# Tuning a helical minibinder against a DUF559 protein

The target was a DUF559 domain-containing protein from Gloeocapsopsis: MPALSDTYSTNIQHILSDALTSAGIEHIQNHCLDGYHFNFAFPGHKLIVEVDSNKYSGNLYKKAEQKADDQQRDARLNQLGYQVIRYSNQAVKNSTKGVVLSIQRHLLACQAQKTK

The starting design was an 86-residue minibinder: SEEERREREALRRRLAGQLEALRRLEARGPDSMEALEARADDIERIFEEVASAEDGLDPEDRELLREARDLMERVLAQYARVLAAQ

Co-folded model of the target and the binder:
Amino acid sequence: MPALSDTYSTNIQHILSDALTSAGIEHIQNHCLDGYHFNFAFPGHKLIVEVDSNKYSGNLYKKAEQKADDQQRDARLNQLGYQVIRYSNQAVKNSTKGVVLSIQRHLLACQAQKTK
Amino acid sequence: SEEERREREALRRRLAGQLEALRRLEARGPDSMEALEARADDIERIFEEVASAEDGLDPEDRELLREARDLMERVLAQYARVLAAQ
């Protein structure tokens, strides 16, 4: 039993990673960029994907603080040219193929902007 | 409370309207990247909102979610065909 490495968030990210791999989409999990850790990065593309692991959902104060921290992280990545896209745990679990197709569209859009 | 009921009703109306927009997209058949890109951000936002609403308790919202999920999968299958042609 892989209880030592498994958490709810890790399981969701594993589901998405497996689906991305099956679709032939190269990605890096747990990517460190500018001192922040991100769930997914995509080589050759300035795209970051985060899966929402809202661990402070029962604490409104901590939830508001987390939202502000996310906004600062996103703004910094945007300054570096990155786009940050978030999907909920529920979306990944319940519509995995849809999330992969959404990511593919964003990757194509990133490439189109590079050529212009 | 009355404000919670109004907010829930407004969200439901928005989801129903977006579901209708998805039905029009499916019927038209988005056979080009231009058509898909014109609707993609809205479709993806609606998809995410509907998926997150699975934690809702209202049976009518569950029916909208099921209908939106089924329709979204069909539209995304059309997406896959267009993307594969690139």
């Amino acid at each position: 039993m892989p209880a030592l490495s498994d958490t709810y968030s890790t399981n969701i990210q594993h589901i998405l990673s497996d689906a991305l791999t099956s679709a032939g989409i190269e990605h890096i999990q747990n990517h460190c960029l500018d001192g922040y850790h991100f769930n997914f990065a995509f080589p050759g593309h300035k795209l970051i994907v985060e899966v929402d692991s809202n661990k402070y959902s029962g604490n409104l104060y901590k939830k508001a603080e987390q939202k502000a921290d996310d906004q600062q992280r996103d703004a910094r990545l945007n300054q570096l040219g990155y786009q940050v896209i978030r999907y909920s745990n529920q979306a990944v679990k319940n519509s995995t193929k849809g999330v992969v197709l959404s990511i593919q569209r964003h990757l194509l859009a990133c490439q189109a902007q590079k050529t212009k | 409370s009355e404000e919670e009921r109004r907010e829930r009703e407004a969200l439901r109306r928005r989801l129903a309207g977006q579901l209708e927009a998805l039905r029009r997209l499916e019927a038209r058949g988005p056979d080009s990247m231009e058509a898909l890109e014109a609707r993609a951000d809205d479709i993806e936002r609606i998809f995410e909102e509907v998926a997150s609403a699975e934690d809702g308790l209202d049976p009518e919202d569950r029916e909208l979610l099921r209908e939106a999920r089924d329709l979204m999968e069909r539209v995304l299958a059309q997406y896959a065909r267009v993307l594969a042609a690139q």

The site centred on a target helix carrying Lys97, Gly98, Leu101, Ser102, Arg105 and His106, and extended to Ser88, Ala91, Asn94, Ser95 and a nearby loop. From the binder's second helix, Ala40 rested against target Arg105, while Glu44 made polar contacts with Ser102, Arg105 and His106. Further along, binder Phe47 covered target Ser95, Gly98 and Val99, Glu48 reached Ser88, and Ala51 met Ala91. The binder's third helix laid Leu76 over target Gly98 and Leu101.

Each variant was made from the best design so far, the incumbent, and compared with it. All structures and outcomes here came from computed predictions of the interface, not from measurements.

## A51Q

The A51Q variant ranked lower than the starting design. Binder Ala51 had sat against target Ala91, but with glutamine there the binder could not be placed reliably. Two facing alanines let helices approach closely, so the longer, polar side chain may have lacked room.

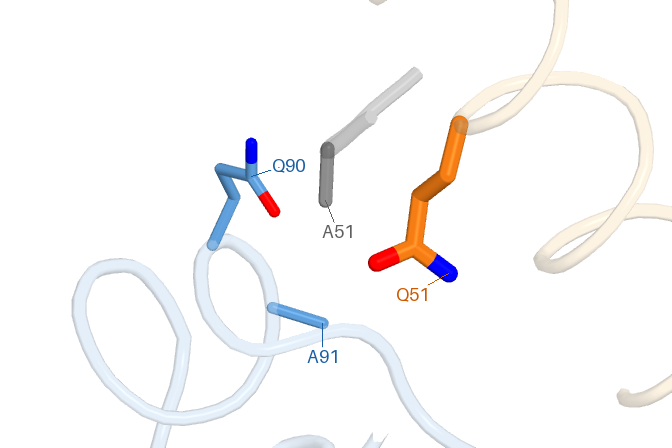
A51Q laid onto the earlier pose, with the old side chain in gray, the new one in orange, and target Gln90 and Ala91 in blue. The close-ups each come from a single predicted structure, whose polar contacts are dashed; only those that persist from model to model count as bonds in the text.

## E44N

With E44N, the modelled interface deteriorated. Binder Glu44 had hydrogen-bonded to target Ser102 and His106 and formed a salt bridge with Arg105. Asparagine is shorter and uncharged, so it probably could not sustain that network, although the predicted complex was too uncertain to show its contacts.

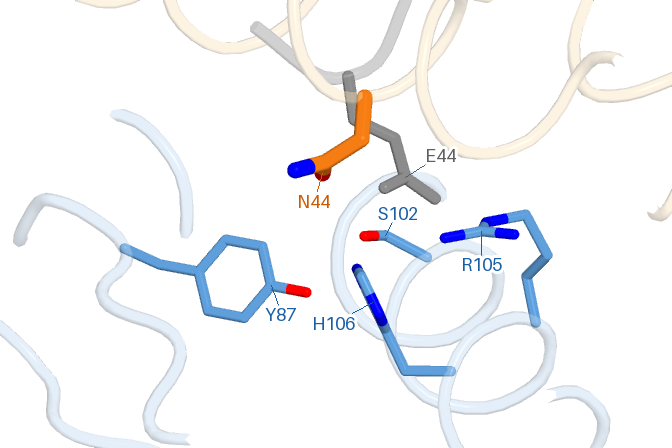
E44N overlaid on the earlier pose, near target Ser102, Arg105 and His106.

## A40Q

A40Q ranked far worse. The binder's alanine had leaned on target Arg105, and the glutamine variant had no dependable placement. An arginine offers a hydrocarbon stem as well as a charged tip, and a polar amide may have been a poor neighbour for that stem.

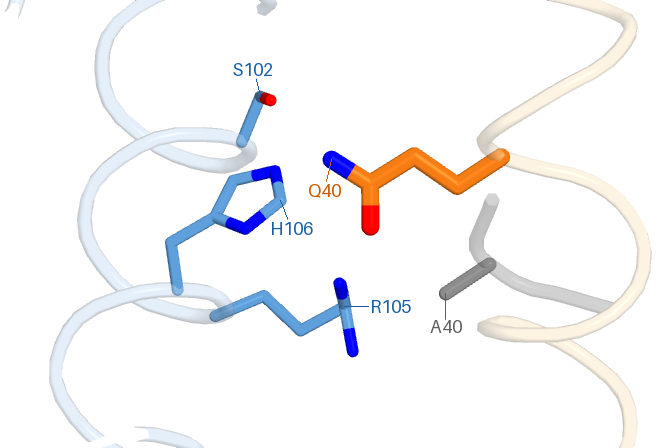
A40Q on the earlier pose, beside target Ser102, Arg105 and His106.

## E44L/E48W

The pair E44L/E48W ranked lower. Leucine could not reproduce the polar bonds of binder Glu44, and bulky tryptophan replaced a glutamate that had hydrogen-bonded to target Ser88. No clear binding arrangement emerged, and either mutation could have been responsible.

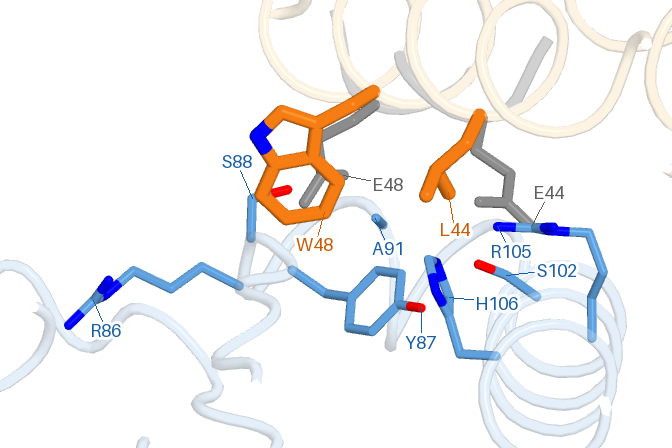
E44L/E48W superimposed on the earlier pose, with target Ser88, Ser102, Arg105 and His106.

## S52Q/R69N

Combining S52Q/R69N made the modelled interface deteriorate sharply. Binder Ser52 had only grazed target Ser88, while Arg69, on the third helix, had brushed target Asn94 and Ser95. The variant could not be positioned with confidence, a result those faint contacts did not explain.

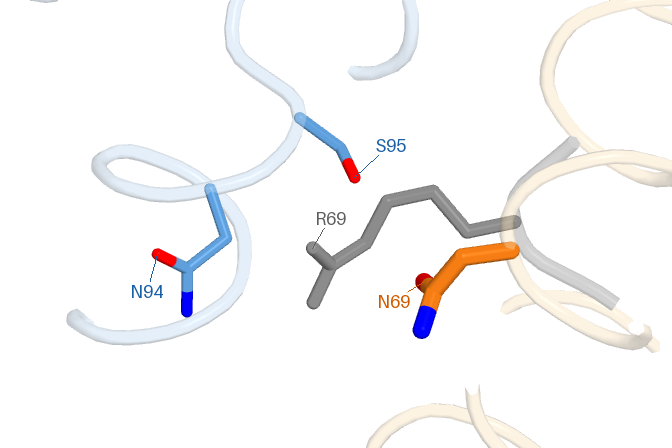
R69N laid onto the earlier pose, next to target Asn94 and Ser95.

## D41L/E48A/S52T

D41L/E48A/S52T ranked far lower. Binder Asp41 and Ser52 had made only marginal contact with target Arg105 and Ser88, respectively, whereas Glu48 had a hydrogen bond to Ser88. Losing that bond or the negative charge near Arg105 may have hurt, but the variant's uncertain placement left the cause open.

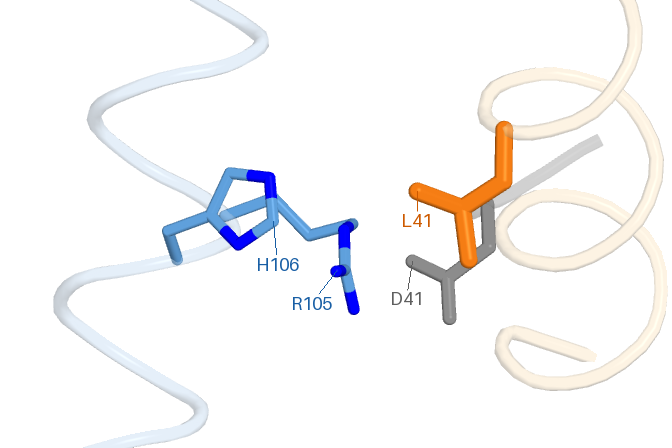
D41L on the earlier pose, near target Arg105 and His106.

## D41W/E44L

The D41W/E44L variant ranked far worse than the incumbent. Both mutations replaced acidic binder residues near target Arg105 with hydrophobic ones, and no trustworthy complex resulted. Covering a charged group without supplying a partner is generally costly, which may have been the problem here.

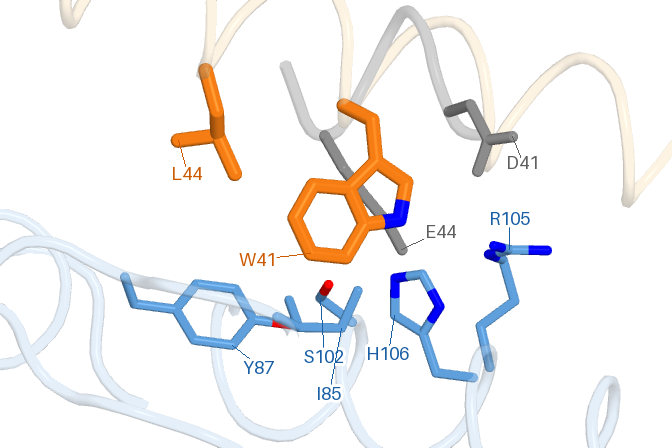
D41W/E44L overlaid on the earlier pose, with target Tyr87, Ser102, Arg105 and His106.

## E37K

After E37K, the modelled interface deteriorated greatly. Glu37, on the binder's second helix, had no persistent target contact, yet the lysine variant lacked a convincing placement. Direct contacts could not account for this, though repulsion from nearby target Arg105 was a possibility.

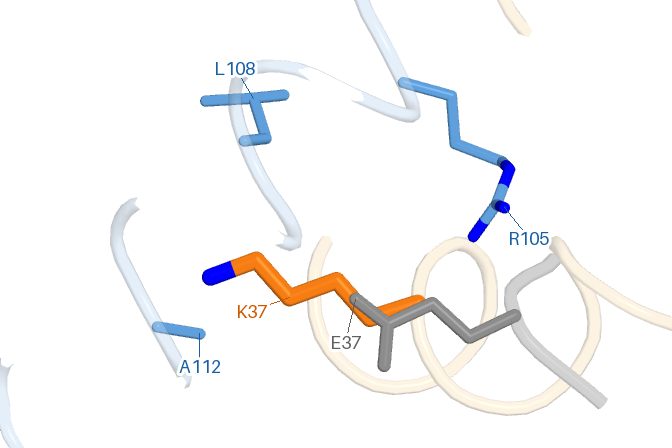
E37K set on the earlier pose, with target Arg105, Leu108 and Ala112.

## E48T/R69D

E48T/R69D ranked much lower. Threonine may have been too short to preserve the hydrogen bond from binder position 48 to target Ser88. Aspartate both shortened binder residue 69 and reversed its charge beside target Asn94 and Ser95. The binding geometry was unresolved, and the effects could not be separated.

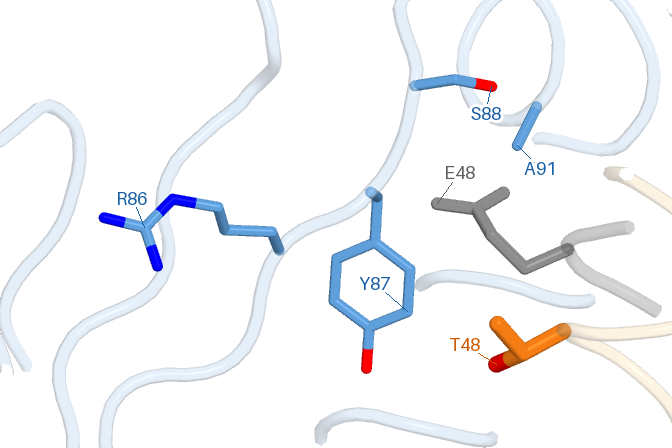
E48T on the earlier pose, beside target Arg86, Tyr87, Ser88 and Ala91.

## E44N/S52N/L76K

The triple mutation E44N/S52N/L76K ranked far worse. It included E44N, already unfavourable alone, and altered the binder's light contact with target Ser88. It also put a charge where binder Leu76 had covered target Gly98 and Leu101, plausibly a further penalty on a nonpolar patch. No reliable new contacts could be assigned.

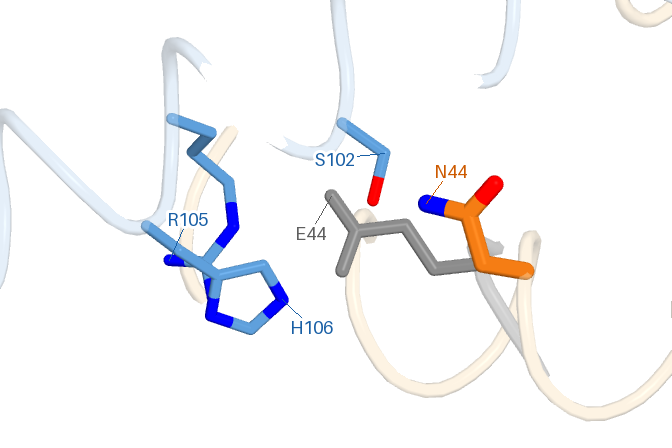
E44N superimposed on the earlier pose, near target Ser102, Arg105 and His106.

## A51R

With A51R, the design ranked far lower. A long, charged side chain replaced the binder's methyl group opposite target Ala91, and the prediction settled on no clear arrangement. Together with A51Q, this suggested a tight spot unsuited to long polar residues. The starting design remained the incumbent.

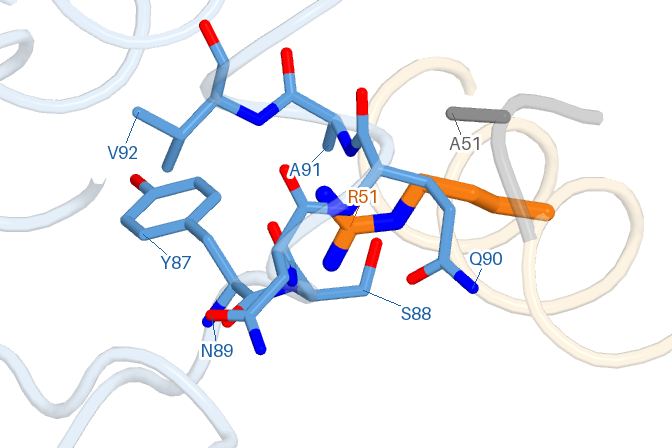
A51R laid onto the earlier pose, among target Ser88, Gln90 and Ala91.

## L76I

L76I ranked far better and became the incumbent. Binder Ile76 kept leucine's contacts with target Gly98 and Leu101 and added Lys97. The binder also shifted, so that its Glu37 formed a salt bridge with target Arg105 and its Met72 met Ser95. In exchange, binder Glu44 lost its hydrogen bond to target His106, and Phe47 left target Val99.

Isoleucine matches leucine in size and nonpolar character but branches closer to the backbone. That difference in shape may have let the helices seat more favourably.

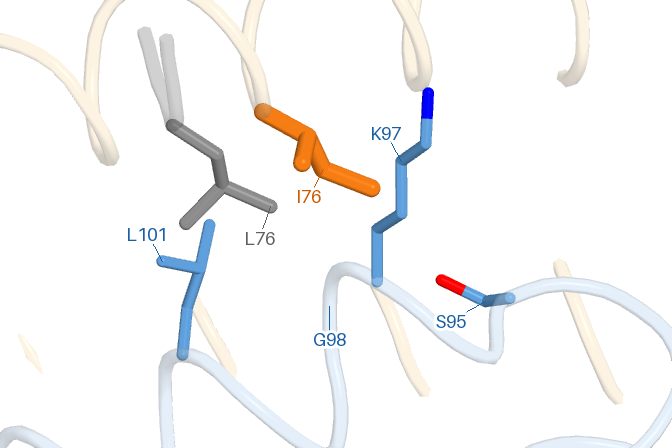
L76I with target Ser95, Lys97, Gly98 and Leu101.

## E48I/A51K

Against the new incumbent, E48I/A51K ranked far worse. Binder Glu48 had touched target Tyr56 and hydrogen-bonded to the side chain and backbone of Ser88. Binder Ala51 had nestled against target Ala91 and Asn94, bonding to the latter through its own backbone. The variant had no credible placement, perhaps because isoleucine removed polar bonds, lysine crowded a close contact, or both.

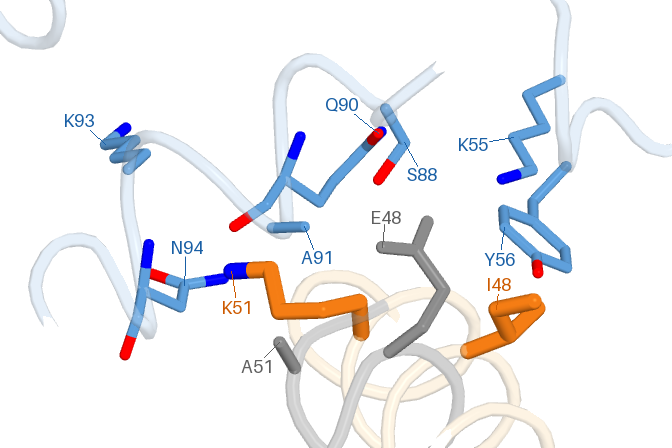
E48I/A51K on the earlier pose, with target Tyr56, Ser88, Ala91 and Asn94.

## E37A/E48K/Y79E

The modelled interface deteriorated severely with E37A/E48K/Y79E. Binder Ala37 gave up the salt bridge to target Arg105, and Lys48 only skimmed target Arg86 instead of engaging Tyr56 and Ser88. Binder Tyr79 had lain against target Leu101 and hydrogen-bonded to Arg105, whereas Glu79 made a salt bridge to that arginine.

As the binder moved, its Phe47 and Glu73 gained packing, but its Ala40 and Asp41 lost interactions with target Arg105, and Glu44 lost its hydrogen bond to Ser102. The new contacts apparently did not compensate for the old.

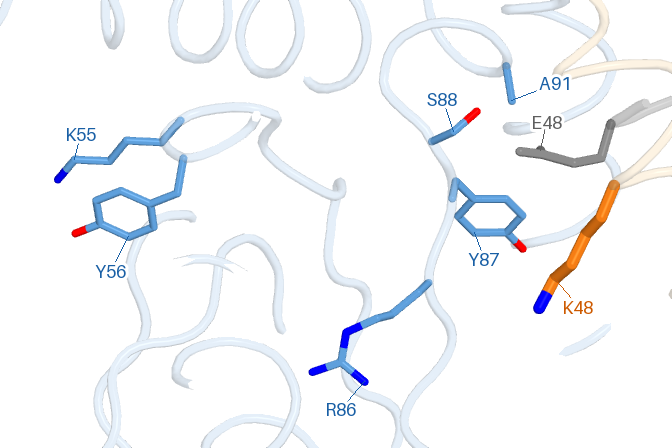
E48K near target Tyr56, Arg86 and Ser88.

## R69E/R74Q

R69E/R74Q ranked higher, and both mutations were carried forward with L76I. Binder Arg69 had rested against target Asn94, while Glu69 hydrogen-bonded to Ser95 and lay against Lys97, Gly98 and Leu101. Binder position 74 had no lasting target contact before or after.

The pose shifted, restoring the bond from binder Glu44 to target His106, bringing binder Leu57 to Asn94, and moving binder Met72 from Ser95 to Leu101. Binder Glu37 lost its salt bridge. R69E looked the likelier contributor, perhaps because glutamate suited the neighbourhood of Lys97, but it was never tested alone. The shorter asparagine and aspartate had appeared here only in lower-ranking pairs, before L76I.

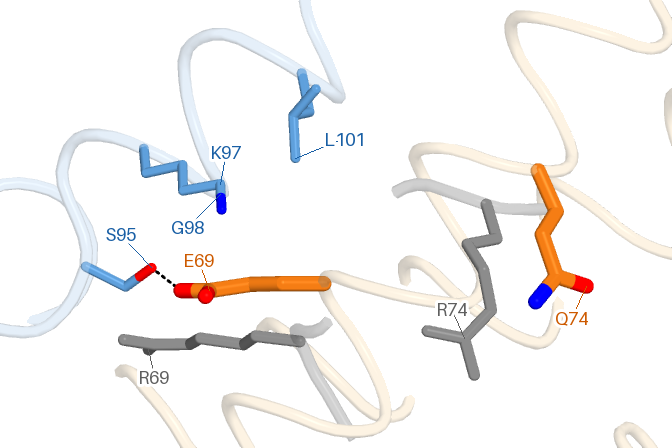
R69E/R74Q with the old binder laid onto the new pose, showing target Ser95, Lys97, Gly98 and Leu101.

## D31N/A40L/E60K

The modelled interface improved with D31N/A40L/E60K, making this variant the incumbent. Binder Leu40 lay against target Arg105, as alanine had, while positions 31 and 60 remained without regular target contact. Elsewhere, binder Leu65 gained packing against target Asn94, and Tyr79 lost its packing against Arg105.

Leucine may have covered the arginine's stem better than small alanine or polar glutamine. The other mutations made the binder less negative, however, so the gain belonged to the set.

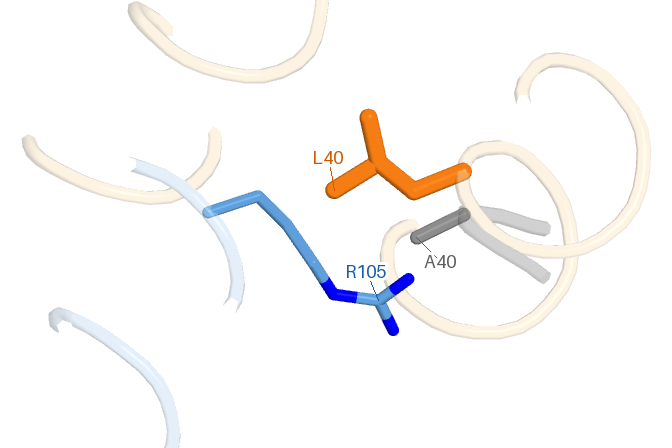
A40L beside target Arg105.

## E44K/L57F/E69R

E44K/L57F/E69R ranked far lower. Lysine put a positive charge where binder Glu44 had paired with target Arg105, phenylalanine enlarged a binder loop residue touching target Asn94, and arginine replaced the glutamate bonded to target Ser95. The complex could no longer be modelled with confidence. Charge repulsion was a plausible cause, though crowding could also have contributed.

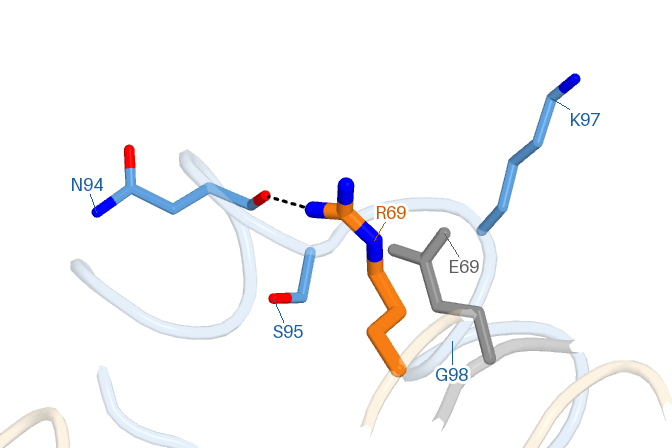
E69R with target Asn94, Ser95, Lys97 and Gly98.

## R13K

R13K ranked about the same and was not kept. Neither arginine nor lysine at this position on the binder's first helix made sustained contact with the target. The swap also preserved the charge, which fitted the unchanged ranking.

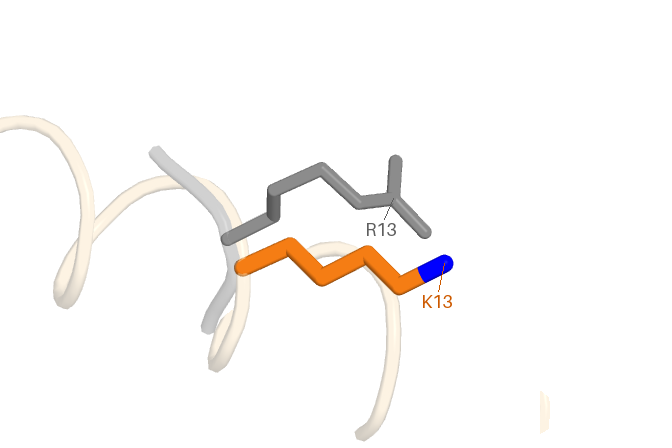
R13K, with no target residue close enough to be drawn.

## The final design and what the target favored

The best design carried D31N/A40L/E60K/R69E/R74Q/L76I and ranked far better than the start, with a confidently predicted interface: SEEERREREALRRRLAGQLEALRRLEARGPNSMEALEARLDDIERIFEEVASAEDGLDPKDRELLREAEDLMEQVIAQYARVLAAQ

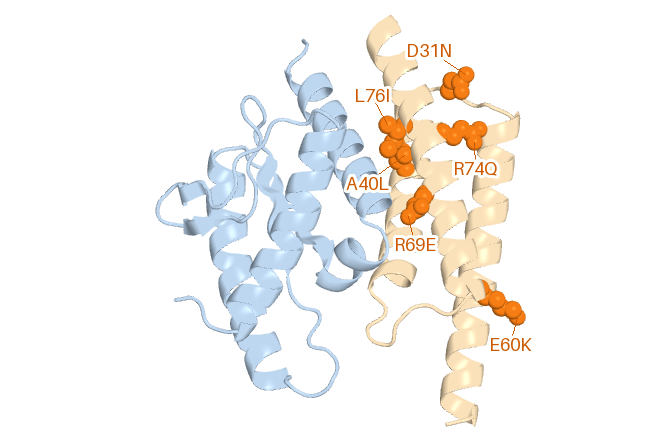
The whole final complex, with the target in pale blue, the binder in pale orange and the side chains that differ from the start as orange spheres.

Around target Arg105, the predictions favored acidic partners alongside nonpolar cover. Binder Asp41 and Glu44 supplied salt bridges, Glu44 also bonded to target Ser102 and His106, and Leu40 lay against the arginine. Every variant that replaced Glu44 ranked lower.

Along the same target helix, they favored hydrophobic side chains of suitable shape. Binder Phe47 covered target Ser95, Gly98 and Val99, while binder Met72, Ile76, Tyr79 and Leu83 followed the surface from Leu101 to Ala112. Ile76, which ended up against Leu101 and Arg105, was the only gain traced to a single mutation. Toward the other end of the site, the preferred design kept small Ala51 against target Ala91, with Leu57 and Leu65 at Asn94, Glu69 bonded to Ser95, and Glu73 paired with Lys97.

The predictions argued against lysine at binder position 37, glutamine at 40, and long polar side chains at 51. They also favored keeping Glu48, though less certainly, since it was only changed alongside other residues and was not among the final contacts. Overall, they favored a binder that met this target's positive charges with acids, covered its helix with nonpolar side chains, and stayed small opposite Ala91.